# Editing a minibinder against an ArnR1-like winged helix domain

The starting design was a helical minibinder of 93 residues, and its target was an ArnR1-like winged helix-turn-helix domain-containing protein from Sulfolobaceae. All structures and binding effects here were computed, not measured.

Target sequence: MTETVMGRKKRTRYEIIHDILSQCENGAKKTWLMYKANLSYELTNNYINRLVEKDLITSKDGLYYLTDKGKKLLELLKEYKEKKTALDKVTAQIKEIYGED

Starting binder: HENYELSPEEREAFFKAQASLLGVTLEEFLEILKFIGKEFGFESAEDMIDMQYIAYIMIKEEAKEEGISMQEAIEKDLEFMKPYVEKYRRKNQ

In silico complex, binder last:
Amino acid sequence: MTETVMGRKKRTRYEIIHDILSQCENGAKKTWLMYKANLSYELTNNYINRLVEKDLITSKDGLYYLTDKGKKLLELLKEYKEKKTALDKVTAQIKEIYGED
Amino acid sequence: HENYELSPEEREAFFKAQASLLGVTLEEFLEILKFIGKEFGFESAEDMIDMQYIAYIMIKEEAKEEGISMQEAIEKDLEFMKPYVEKYRRKNQ
Repeated sequence: MTETVMGRKKRTRYEIIHDILSQCENGAKKTWLMYKANLSYELTNNYINRLVEKDLITSKDGLYYLTDKGKKLLELLKEYKEKKTALDKVTAQIKEIYGED
Repeated sequence: HENYELSPEEREAFFKAQASLLGVTLEEFLEILKFIGKEFGFESAEDMIDMQYIAYIMIKEEAKEEGISMQEAIEKDLEFMKPYVEKYRRKNQ
């Protein structure tokens, strides 16, 4: 779970991209990407189109797969997500003790 | 604009078809969808259920484009859920 300055929970863009790319490791239908991303149909399409444009994923026989560039990015995003999760845990512990201003 | 609304009849038929193909009751299928939402860390596990309305439209388009039956298209989509059906069942033993 991610908090913003305005107190709204949402995932970072990189967390969303991580979730999409991880589904593509063995090929994924667009519906499966939408499930994992938990986004509207329009946003799902926007992410997919951007990732295709950046040569991070490619389409073959109705499935989306990682390119070599996509595989490299996914490895970085795994590290990003791990660090983000750890940061979020510490942030929550701080808030529990410190409270609100 | 996309229309995500399905008639009550279309919704029921779709969920029943999915449950039947997975070998679970309709009640179990809805619980499995919520389980998947929790596994993905959704704030609301019911989001997984709501996304099925959009998925229906996408699967219907796939069936049309590939020239396969709606049942065949649903079956292909359900491959995503089979590992979670098994995980759900292990948790309920």

The binder's third helix lay across target Met34, Tyr35 and Tyr41, presenting Met48, Met51, Ile54, Ala55 and Met58. From the fourth helix, Asp77 hydrogen-bonded to target Thr31, Trp32 and Tyr35. Around these contacts, binder Phe40 rested on target Tyr35 and Lys36, binder Phe42 and Asp47 met target Asn38, and binder Glu62 formed a salt bridge with target Lys29.

## Round 1: glutamate 79 to tyrosine

Swapped into the starting design, this edit boosted predicted binding, and the variant became the current lead.

The fourth-helix glutamate had only grazed target Trp32, and the tyrosine made no lasting contact. Elsewhere, binder Ile36 and Phe40 settled against Trp32, while some contacts with target Tyr35 disappeared. Any benefit was probably indirect, through a shift in how the binder sat.

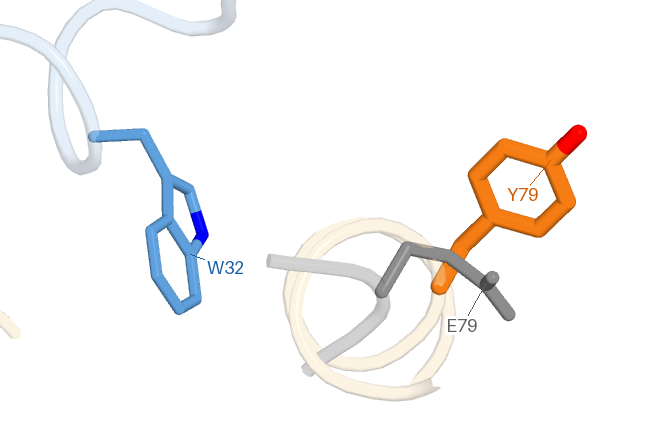
Glutamate 79 to tyrosine beside target Trp32, with the old side chain gray, the new one orange and the target blue. Only one of the repeated predictions is pictured each time, with dashes for its possible hydrogen bonds; the text goes by what most predictions agree on, which may be fewer bonds.

## Round 2: aspartate 77 to leucine

This variant was predicted to lose a great deal of affinity and was dropped.

In the current lead, Asp77 hydrogen-bonded to target Thr31 and Trp32 and leaned on Lys29. Leucine is similar in size, but its side chain cannot form hydrogen bonds, a likely cause of the loss. The variant could not be reliably placed on the target.

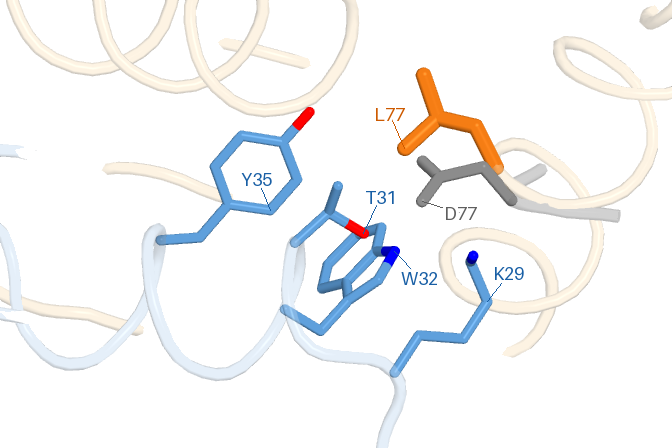
Aspartate 77 to leucine, overlaid on the earlier pose, with target Lys29, Thr31, Trp32 and Tyr35.

## Round 3: phenylalanine 42 to tyrosine, glutamate 43 to lysine

Compared with the current lead, the binder carrying these loop edits showed essentially no change in computed affinity, and neither was kept.

Tyr42 stayed against target Asn38 and added packing and a hydrogen bond at target Tyr35. Glu43 had rested on target Arg8 and bonded to the Lys9 backbone, whereas lysine only brushed Gly7 and Arg8.

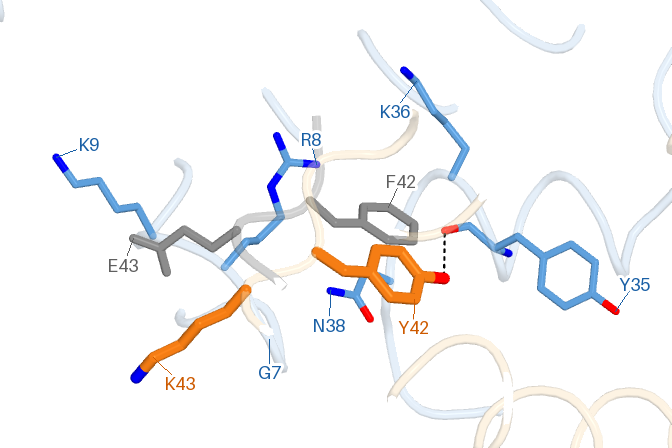
Phenylalanine 42 to tyrosine and glutamate 43 to lysine, with target Arg8, Lys9, Tyr35 and Asn38.

## Round 4: phenylalanine 42 to isoleucine, aspartate 47 to glycine

Modeled together, these edits appeared to impair binding severely and were discarded.

Ile42 gave up target Asn38 and scarcely reached Tyr35, while glycine removed the third helix's hydrogen bond to Asn38. Glycine also tends to loosen helices. Either edit, or both, could have been responsible.

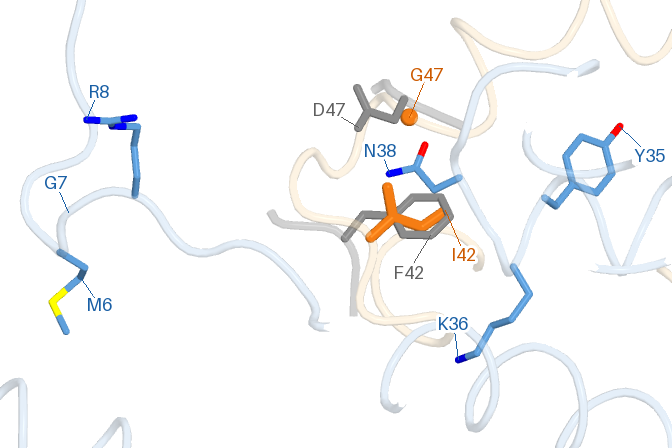
Phenylalanine 42 to isoleucine and aspartate 47 to glycine, with target Arg8, Tyr35 and Asn38.

## Round 5: glutamate 43 to isoleucine, lysine 76 to glutamate

Introduced into the current lead, this pair sharply weakened predicted binding and was not kept.

Ile43 lay along target Gly7, Arg8 and Lys9, and Glu76 formed a salt bridge with target Lys29, which the fourth-helix lysine had hardly touched. Binder Asp47 lost its bond to target Asn38, and binder Asp77 its packing against Lys29. These mixed changes do not explain so large a drop.

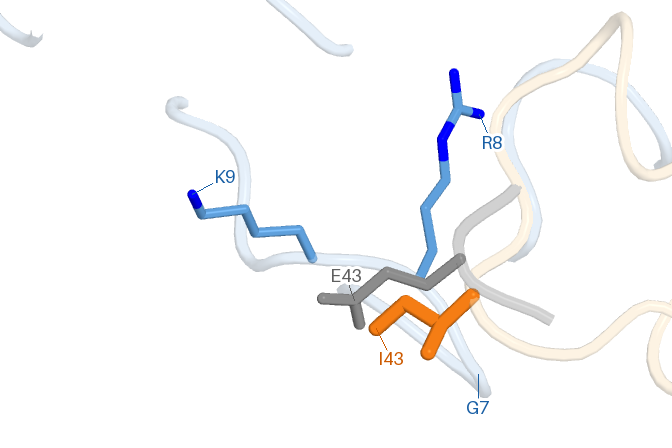
Glutamate 43 to isoleucine, with target Gly7, Arg8 and Lys9.

## Round 6: phenylalanine 80 to histidine

The histidine variant was expected to lose affinity, so the current lead stood.

Phe80, on the fourth helix, had nestled against target Lys29, Trp32 and Leu63. The smaller, more polar ring exchanged Leu63 for Ala28. It may have surrendered hydrophobic contact without gaining a hydrogen bond in return.

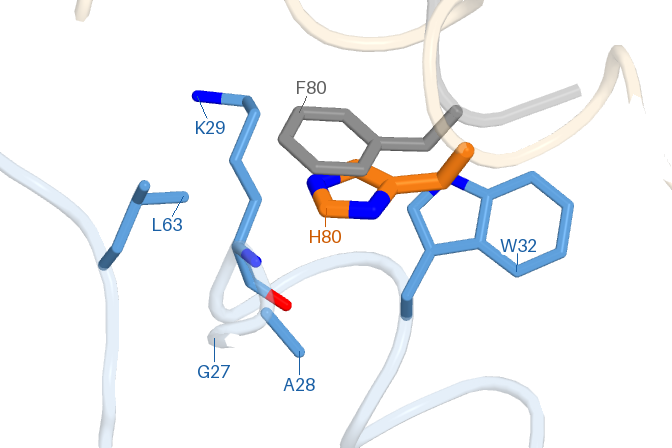
Phenylalanine 80 to histidine, with target Ala28, Lys29, Trp32 and Leu63.

## Round 7: phenylalanine 42 to isoleucine, methionine 48 to valine

Relative to the current lead, this binder showed a large loss of predicted affinity and was set aside.

Phe42 had touched target Asn38, and Met48 had reached target Trp32 and Tyr35. Shorter, branched side chains might not span those gaps, but there was no trustworthy model of the complex to confirm this.

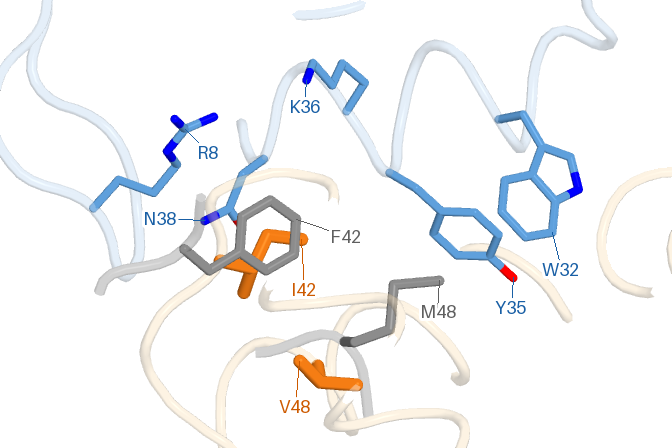
Phenylalanine 42 to isoleucine and methionine 48 to valine, overlaid on the earlier pose, with target Trp32, Tyr35 and Asn38.

## Round 8: methionine 58 to aspartate, aspartate 77 to lysine

In the model, this combination appeared to damage binding badly, and it went no further.

Met58 had fitted among target Lys30, Thr31, Met34 and Tyr41, where burying a short, charged side chain would probably be costly. Lysine at binder position 77 could not accept hydrogen bonds as aspartate can. No dependable binding arrangement emerged, and the edits' effects could not be separated.

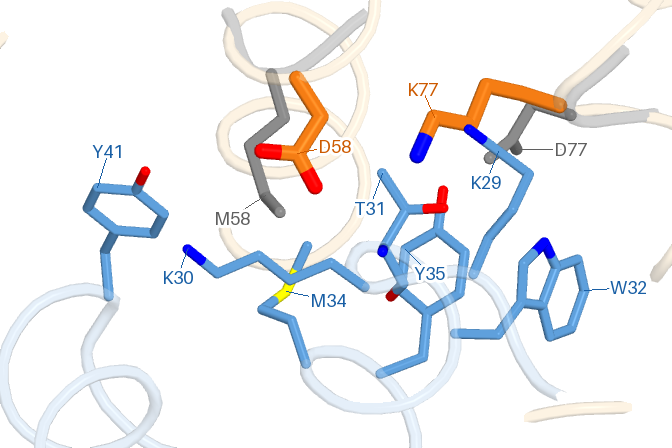
Methionine 58 to aspartate and aspartate 77 to lysine, overlaid on the earlier pose, with target Thr31, Trp32, Met34 and Tyr41.

## Round 9: phenylalanine 40 to leucine, phenylalanine 80 to histidine

Placed in the current lead, these edits greatly impaired computed binding and were rejected.

Phe40, on the second helix, had spanned target Gln23, Trp32, Tyr35 and Lys36, but leucine held only Tyr35. His80 again missed target Leu63. Histidine alone had cost less, suggesting that the leucine added to the harm.

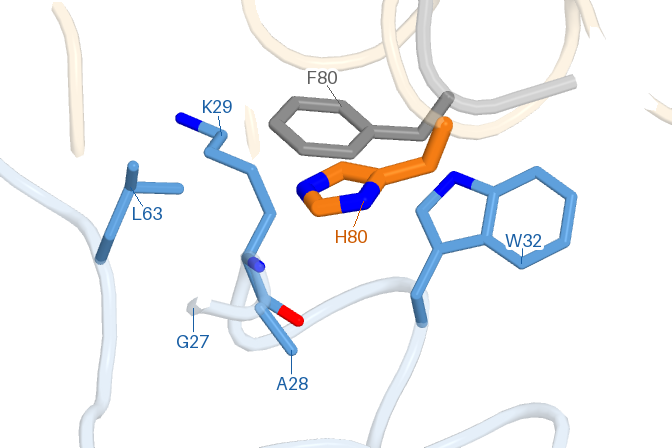
Phenylalanine 80 to histidine, with target Gly27, Ala28, Lys29, Trp32 and Leu63.

## Round 10: phenylalanine 42 to tyrosine

This variant was predicted to roughly match the current lead's affinity and was not adopted.

Tyrosine again preserved the contact with target Asn38 and bonded to the Tyr35 backbone. Binder Glu43 and Asp47 lost their own hydrogen bonds to the target, however, perhaps cancelling the gain.

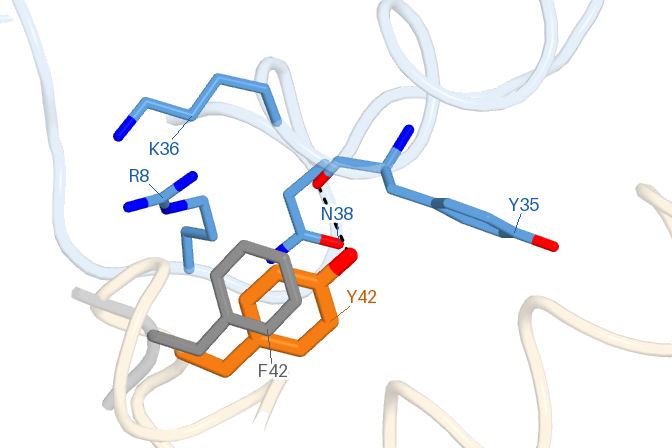
Phenylalanine 42 to tyrosine, with target Arg8, Tyr35, Lys36 and Asn38.

## Round 11: glycine 41 to lysine

Against the current lead, the binder with this edit showed little change in modeled affinity, and glycine stayed.

Neither residue engaged the target steadily from this loop position, which probably explains why a long, charged side chain made so little difference.

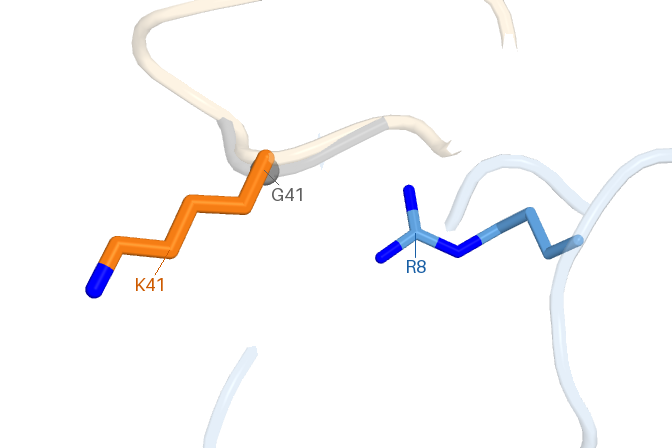
Glycine 41 to lysine, with target Arg8.

## Round 12: aspartate 47 to glycine, alanine 55 to proline

When modeled, these third-helix edits appeared to weaken binding drastically, and both were dropped.

Gly47 lost the bond to target Asn38, while Pro55 touched target Tyr35 as alanine had. Binder Met51 also came away from target Met34. Glycine adds flexibility and proline interrupts a helix's backbone hydrogen bonding, so a disturbed helix is a plausible cause.

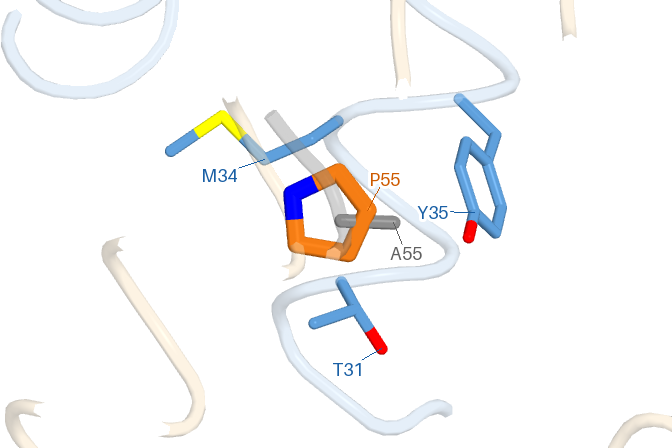
Alanine 55 to proline, with target Thr31, Met34 and Tyr35.

## Round 13: phenylalanine 42 to tryptophan, glutamate 43 to lysine

Swapped into the current lead, this pair reduced predicted binding and was left behind.

Trp42 kept target Asn38, reached Arg8 and Tyr35, and bonded to the Tyr35 backbone, while Lys43 merely skimmed target Gly7. The same lysine had been tolerated beside tyrosine, so tryptophan may have been too bulky in this pairing despite its added contacts.

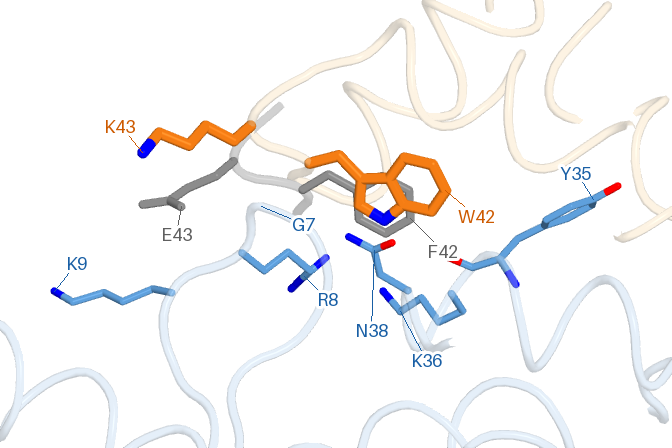
Phenylalanine 42 to tryptophan and glutamate 43 to lysine, with target Gly7, Arg8, Tyr35 and Asn38.

## Round 14: phenylalanine 42 to alanine

The alanine variant was computed to lose affinity, so phenylalanine remained.

Removing the ring ended this residue's packing against target Asn38 and left it without a steady partner. Together with the earlier substitutions, this suggested that the site suited a medium-sized aromatic side chain.

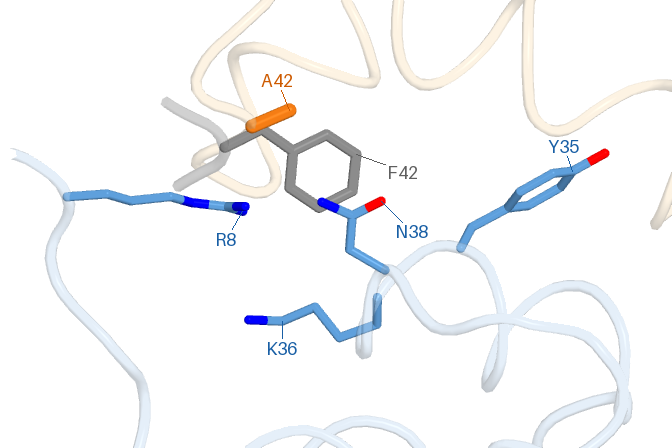
Phenylalanine 42 to alanine, with target Arg8, Tyr35, Lys36 and Asn38.

## Round 15: methionine 51 to lysine, phenylalanine 80 to asparagine

Compared with the current lead, the binder carrying both edits showed a gain in predicted affinity and took its place.

Lys51 lost methionine's contact with target Met34 but still lay against Tyr35 and Asn38, now hydrogen-bonding to the latter as binder Asp47 let go. Lysine suits such a role, having a hydrocarbon stem and a polar tip.

Asn80 stayed against target Trp32 and bonded to the exposed loop backbone at Gly27 and Lys29. Binder Tyr79 took over the contact with target Leu63 and bonded to the Asn26 backbone. These replacements for the lost ring, absent with histidine, may have helped, though neither edit was tested alone.

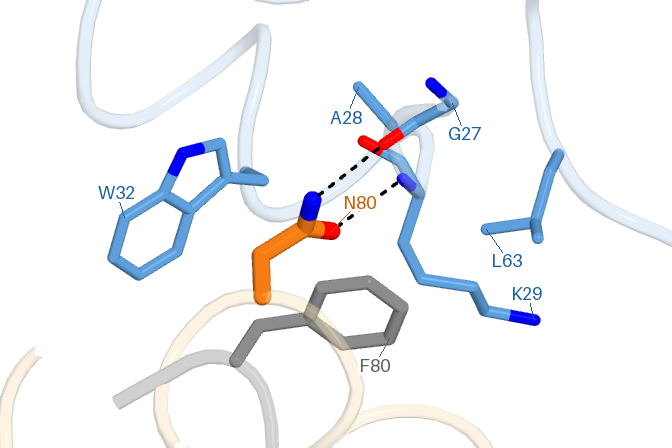
Phenylalanine 80 to asparagine, with target Gly27, Ala28, Lys29, Trp32 and Leu63.

## Round 16: glutamate 43 to lysine, isoleucine 57 to alanine

Modeled on the new lead, these edits appeared to leave binding largely unaffected and were not retained.

Glu43 had rested on target Arg8, which lysine only grazed. Binder position 57, on the third helix, had no stable target contact before or after. Both positions seemed peripheral.

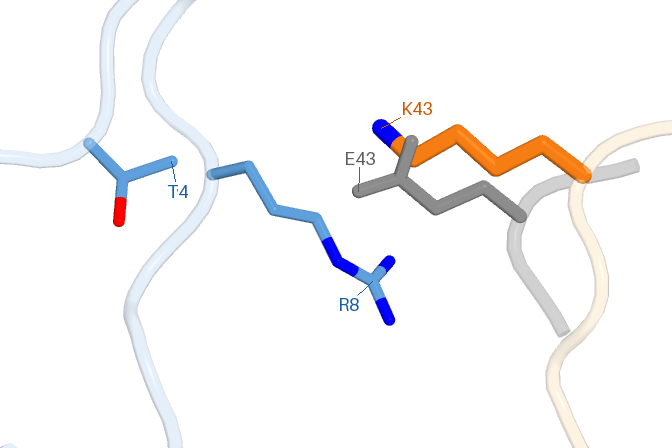
Glutamate 43 to lysine, with target Thr4 and Arg8.

## Round 17: phenylalanine 40 to leucine

Put into the current lead by itself, this edit impaired predicted binding and was discarded.

Phe40 had covered target Trp32, Tyr35 and Lys36, whereas leucine reached only Trp32. As in round 9, a smaller hydrophobic side chain apparently could not replace the broad ring.

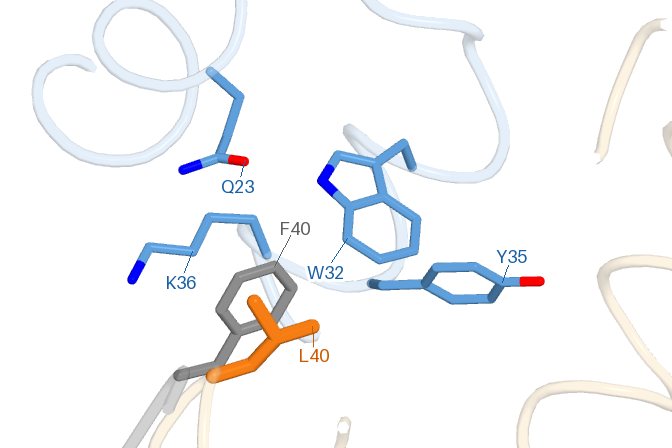
Phenylalanine 40 to leucine, with target Gln23, Trp32, Tyr35 and Lys36.

## The final design

The best design came from round 15 and carried glutamate 79 to tyrosine, methionine 51 to lysine and phenylalanine 80 to asparagine. It was predicted to bind far better than the start, with a confidently modeled interface.

Final binder: HENYELSPEEREAFFKAQASLLGVTLEEFLEILKFIGKEFGFESAEDMIDKQYIAYIMIKEEAKEEGISMQEAIEKDLYNMKPYVEKYRRKNQ

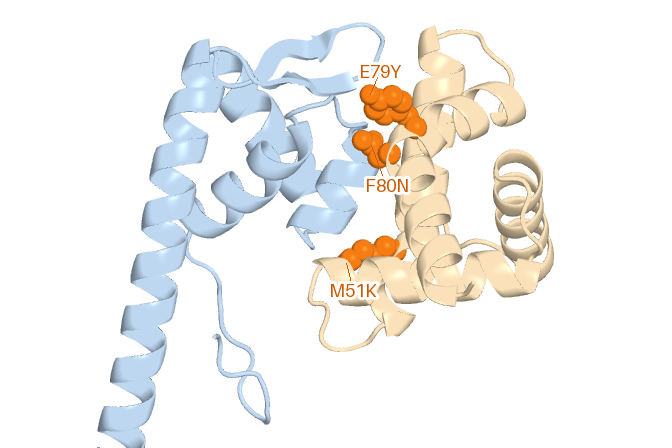
The final complex, with the target pale blue, the binder pale orange and side chains that differ from the start as orange spheres.

## What this target wants from a binder

The predictions favored hydrophobic cover over target Trp32, Met34, Tyr35 and Tyr41. Binder Ile36, Met48, Ile54, Ala55, Met58, Met81 and Tyr84 supplied much of it, along with a broad aromatic ring at position 40. At binder position 42, beside target Asn38, phenylalanine or tyrosine fared best.

Around that core, they favored well-placed polar groups: binder Asp77 bonding to target Thr31, and the combination of binder Lys51 at target Asn38 with binder Tyr79 and Asn80 along the target backbone from Asn26 to Lys29. Binder positions 41, 43 and 57 tolerated some changes, though isoleucine at 43 paired with glutamate at 76 did poorly.

The predictions argued against replacing binder Asp77, shrinking Phe40 or Phe42, or putting histidine at 80. On the evidence of paired edits, they also disfavored tryptophan at 42, aspartate at 58, and glycine or proline in the third helix. A new hydrogen bond or salt bridge did not by itself guarantee better predicted binding, and had to be weighed against what the rest of the interface gave up.